# A nanobody interface on a Sphingobacterium response regulatory domain

## The starting interface

The target is a response regulatory domain-containing protein from Sphingobacterium.

Target sequence: MHQHTLIVDDNRLNHFILDFLLRNSNSEIQPISYYNGFEVIEKLKQSDGPQEKFLIFLDINMPVINGWQVLEFIEESDLLENIKVIILTSEVTPQIKNRAFSYNSVINFVEKPINKEKIMELIDCE

Starting nanobody: QVQLQESGGGTVQPGGSLKLSCSAAPEIASSLRGMGWFRQAPGQEREFVAGIFWRRGYAYYADSVKGRFTISRDNAMNAVYLQMNSVKAEDTAVYYCAALRRPGDALDEDDYDYWGQGTQVTVSS

Numbering is sequential along each chain rather than by an antibody scheme. All structures and outcomes here are computed predictions, not laboratory measurements.

The nanobody sits on a target helix bearing Asn98, Phe101 and Ser102, and on the loop that follows. Its CDR2 residues Phe53, Tyr58 and Tyr60 cover the helix, while Arg56 reaches the loop. Binder Arg33 (CDR1) and Arg55 (CDR2) form salt bridges with target Glu75 and Glu81, respectively. From CDR3, Pro103 and Gly104 meet target Ser102.

## Side chains across the three CDRs

R56G is predicted to weaken binding relative to the starting design. Binder Arg56 hydrogen-bonds to the backbone of target Asn104 and lies against target Ile107. Glycine has no side chain to do either, and the mutant cannot be placed reliably.

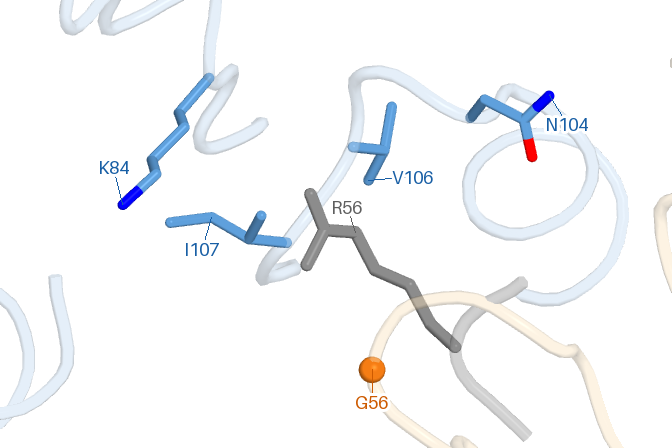
R56G near target Lys84, Asn104, Val106 and Ile107, with the old side chain gray, the new one orange and target residues blue. Each close-up shows one of several predicted models, with close polar atoms joined by dashes; some don't hold up in repeat predictions, and the text doesn't count them.

With R33L, predicted binding is weaker. Binder Arg33 pairs with target Glu75 and rests on target Asn104. Leucine cannot form that salt bridge, which may explain why no dependable binding position emerges.

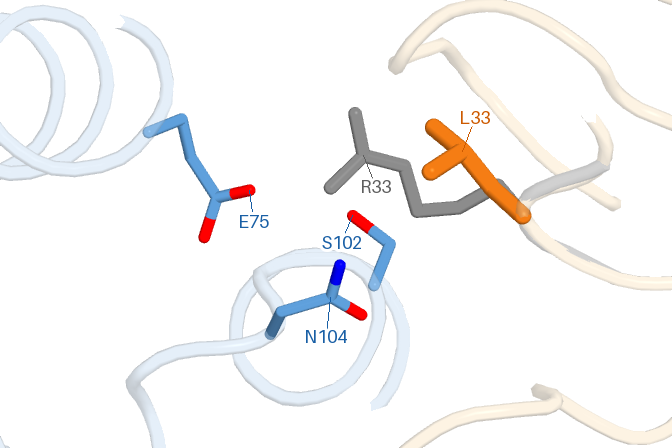
R33L overlaid on the earlier pose, with target Glu75, Ser102 and Asn104.

L107F leaves predicted binding essentially unchanged. Binder Leu107, in CDR3, only grazes target Gln95 and Asn98. Phenylalanine lies against both and target Pro94, and binder Phe53 now reaches Asn98. The added contact brings no clear benefit, so the starting design stays.

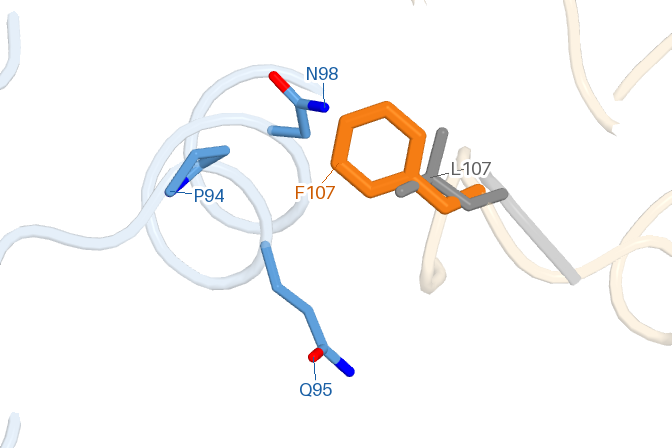
L107F beside target Pro94, Gln95 and Asn98.

Y58K is predicted to weaken binding. Binder Tyr58 hydrogen-bonds to target Asn98 and covers both it and Phe101. Flexible, charged lysine probably substitutes poorly for the flat ring, and the mutant's placement is uncertain.

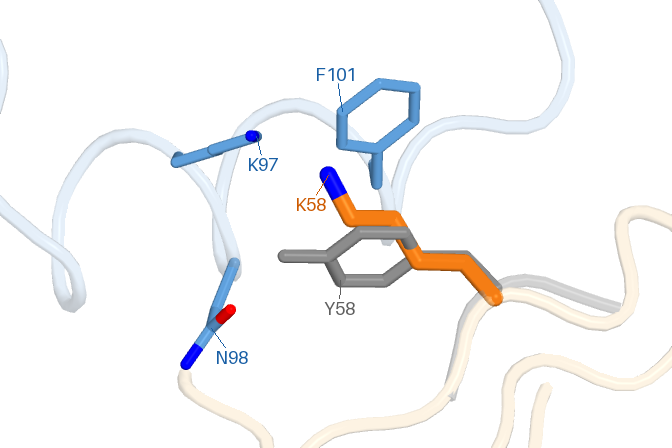
Y58K overlaid on the earlier pose, with target Lys97, Asn98 and Phe101.

## The CDR3 loop and position 54

G104R makes predicted binding much stronger and is carried forward. Like glycine, binder Arg104 hydrogen-bonds to target Ser102 through its own backbone. Elsewhere, binder Arg33 trades packing for a hydrogen bond with target Asn104, Phe53 reaches target Asn98, and the binder's Asp105 backbone bonds to Asn98. Replacing flexible glycine may steady CDR3 and help seat these neighbors.

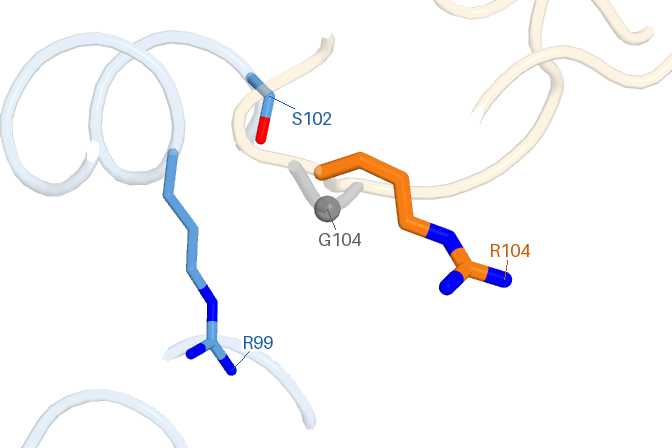
G104R with target Arg99 and Ser102.

Predicted binding is far weaker with P103R. Binder Pro103 nestles against target Ser102 and Tyr103, whereas the mutant has no well-defined position on the target. Proline probably supplies both a compact surface and a backbone constraint that arginine lacks.

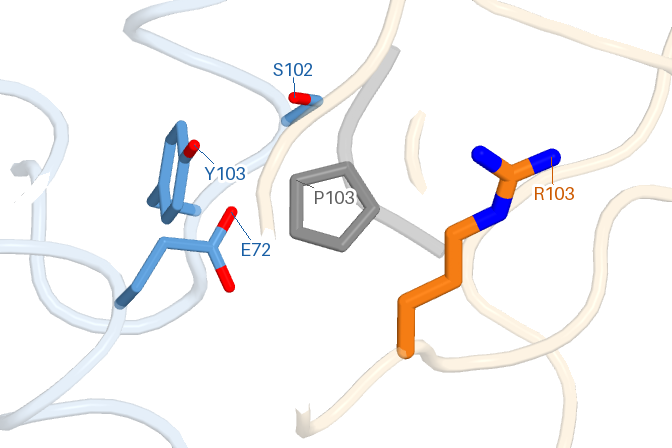
P103R overlaid on the earlier pose, with target Glu72, Ser102 and Tyr103.

R104N has little effect on predicted binding, and arginine is retained. The binder's backbone bond to target Ser102 persists, suggesting that arginine's charge and length are dispensable here.

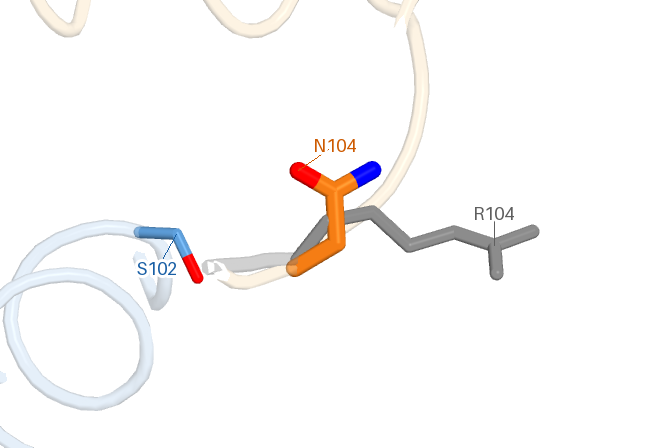
R104N with target Ser102.

W54L is predicted to strengthen binding and joins G104R in the best design so far. Neither tryptophan nor leucine at this CDR2 position touches the target consistently, so the contacts do not explain the gain.

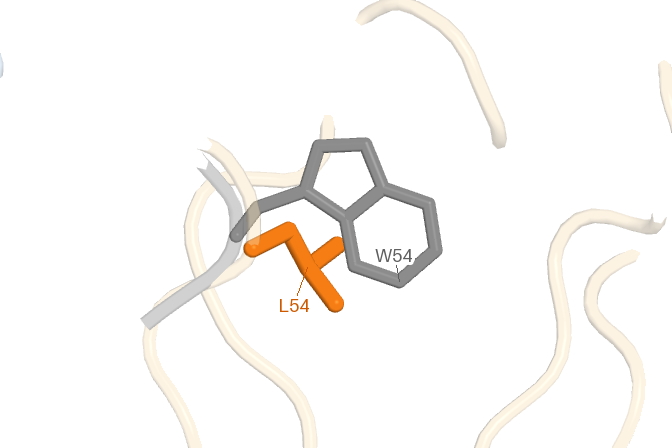
W54L, with no target residue close enough to be drawn.

With R104S, predicted binding is stronger, and serine is carried forward. The binder's backbone bond to target Ser102 is unchanged. Serine may restrain the loop more than glycine while adding little bulk, although the contacts do not show why it outperforms arginine.

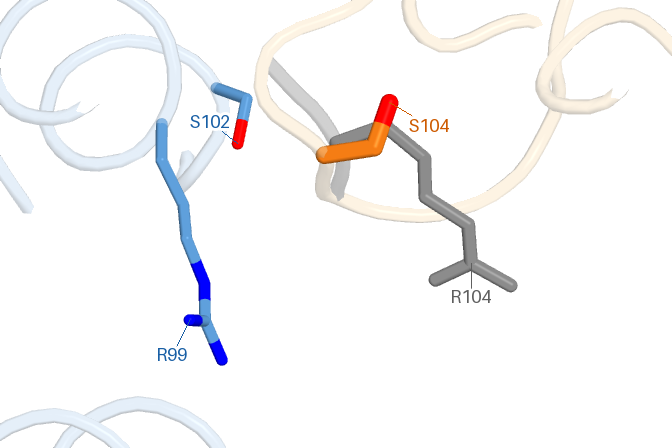
R104S with target Arg99 and Ser102.

## Facing the target helix

F53Y is predicted to weaken binding sharply. Binder Phe53 lies across target Asn98, Phe101 and Ser102. Tyrosine keeps these contacts and hydrogen-bonds to the Asn98 backbone, and binder Tyr58 also bonds to Asn98. However, binder Arg33 loses its bond to target Asn104. Accommodating the hydroxyl may shift the interface unfavorably.

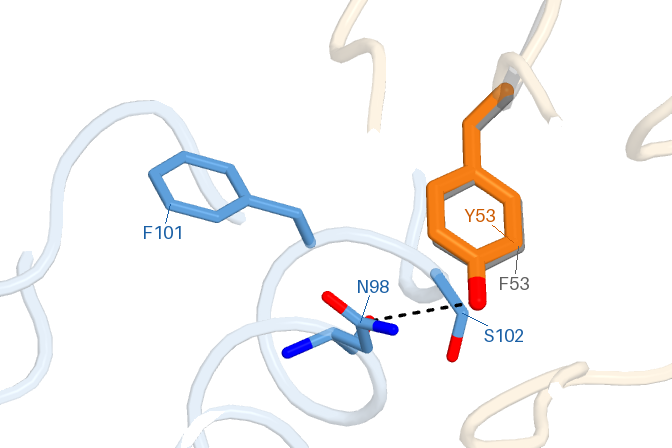
F53Y against target Asn98, Phe101 and Ser102.

Predicted binding is much weaker with L107R. In the best design so far, binder Leu107 rests on target Gln95; with arginine, the nanobody is not placed convincingly. Since phenylalanine was tolerated in the starting design, charge or flexibility seems a likelier problem than bulk alone.

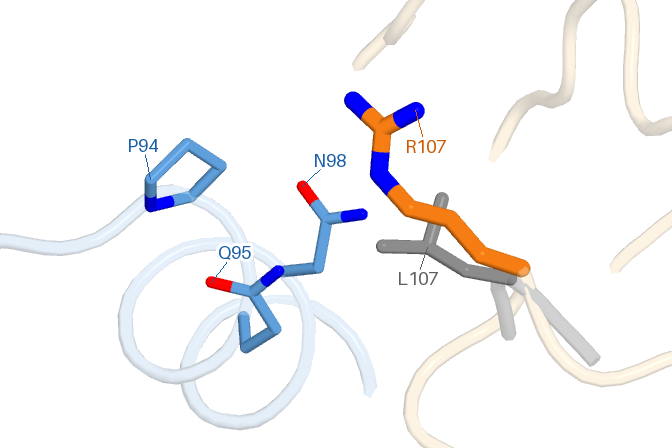
L107R overlaid on the earlier pose, with target Pro94, Gln95 and Asn98.

Y58S greatly weakens predicted binding. Binder Tyr58 now spans target Lys97, Asn98 and Phe101. Serine keeps a hydroxyl but is too short to cover this patch, and no reliable arrangement emerges. Together with Y58K, this suggests that the ring matters.

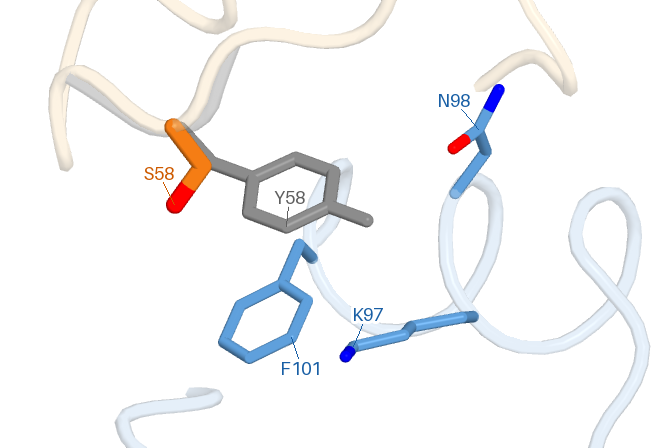
Y58S overlaid on the earlier pose, with target Lys97, Asn98 and Phe101.

## The CDR2 face

With R56I, predicted binding is weaker. Binder Arg56 now hydrogen-bonds to the backbones of target Asn104 and Val106 and touches target Ile107. Isoleucine instead leans on target Phe101. Like glycine, it has no side-chain donors, and its hydrophobic contact apparently cannot compensate.

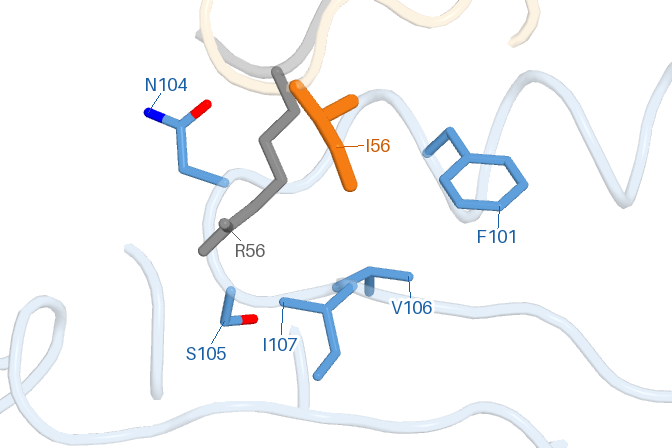
R56I with target Phe101, Asn104, Ser105, Val106 and Ile107.

F53W is predicted to weaken binding. Tryptophan keeps phenylalanine's contacts with target Phe101 and Ser102 and hydrogen-bonds to target Asn98, including its backbone. Meanwhile, binder Arg33 loses its bond to the target Ser102 backbone, and binder Asp105 and Leu107 leave target Gln95. As with tyrosine, a larger ring with a polar group seems to disturb neighboring contacts.

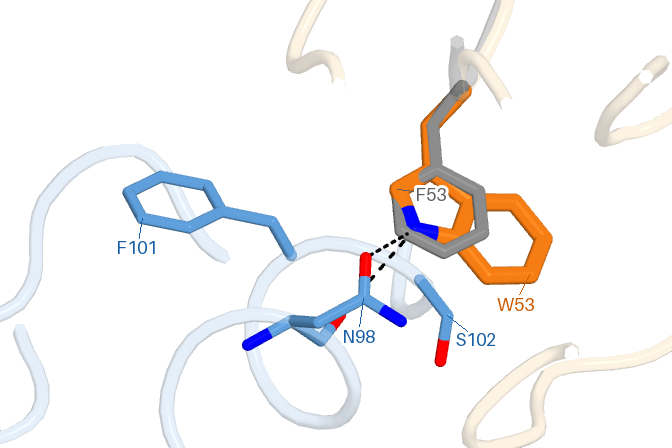
F53W against target Asn98, Phe101 and Ser102.

Y60E makes predicted binding far weaker. Glutamate touches target Asn98, as binder Tyr60 does, and binder Tyr58 gains a hydrogen bond there. Binder Arg33, however, loses its bonds to target Asn104 and the Ser102 backbone, suggesting that the change unsettles the wider interface.

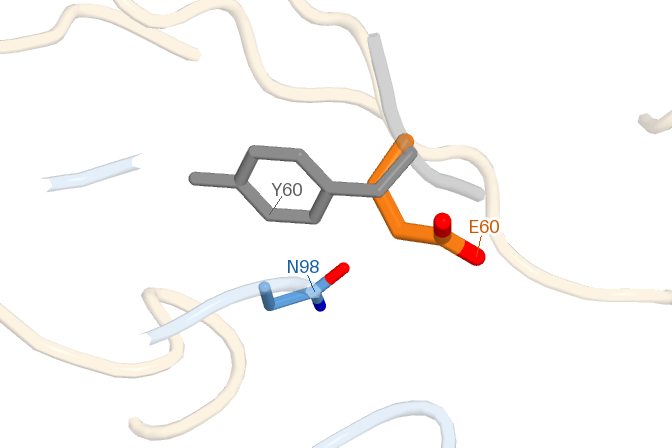
Y60E beside target Asn98.

Predicted binding is weaker with Y60R. Arginine also preserves the contact with target Asn98, and binder Tyr58 again bonds there. But binder Phe53 loses its contact with Asn98, Asp105 its backbone bond to that residue, and Leu107 its contact with target Gln95. With either charge disfavored, the neutral ring appears better suited to position 60.

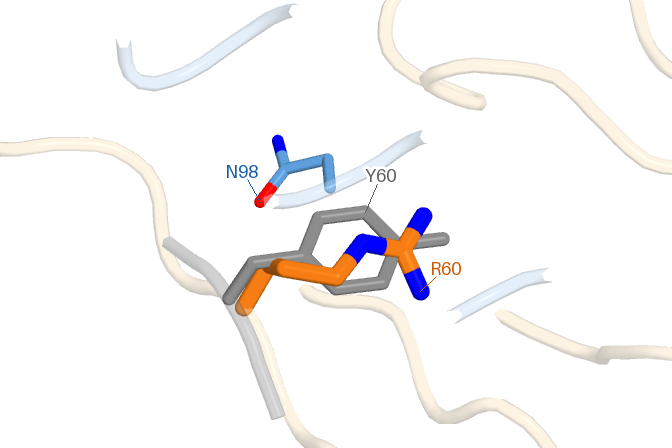
Y60R beside target Asn98.

## The complete interface

The best design overall carries W54L and G104S. Its interface is modelled with confidence, and its predicted binding is much stronger than that of the starting design.

Final nanobody: QVQLQESGGGTVQPGGSLKLSCSAAPEIASSLRGMGWFRQAPGQEREFVAGIFLRRGYAYYADSVKGRFTISRDNAMNAVYLQMNSVKAEDTAVYYCAALRRPSDALDEDDYDYWGQGTQVTVSS

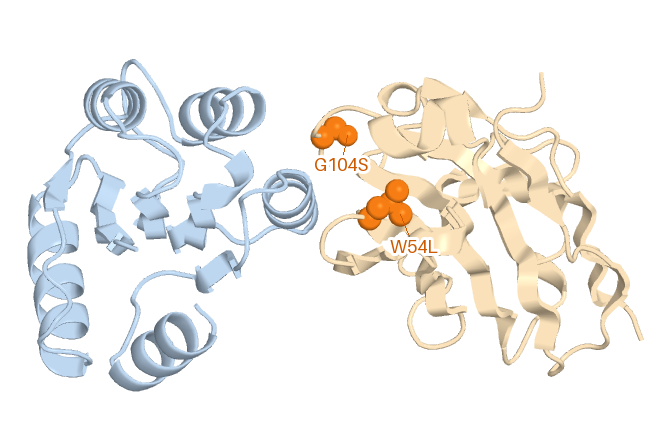
The final complex, with the target pale blue, the binder pale orange and side chains that differ from the start as orange spheres.

The predictions favor aromatic binder residues over the target helix around Asn98 and Phe101: phenylalanine at 53 and tyrosines at 58 and 60. They favor arginine at binder position 33 to pair with target Glu75, and at 56 to bond with the target loop's backbone. Binder Arg55 keeps its salt bridge to target Glu81, although it was never mutated.

In CDR3, the preferred residues are proline at 103, serine at 104, whose backbone meets target Ser102, and a hydrophobic side chain at 107 beside target Gln95. Leucine is favored over tryptophan at binder position 54, without a contact to explain it.

The predictions argue against removing binder Arg33 or Arg56, enlarging the ring at 53, shrinking 58, keeping glycine at 104, or placing the tested charged residues at 58, 60, 103 or 107. Extra hydrogen bonds to target Asn98 are no advantage when surrounding contacts are lost.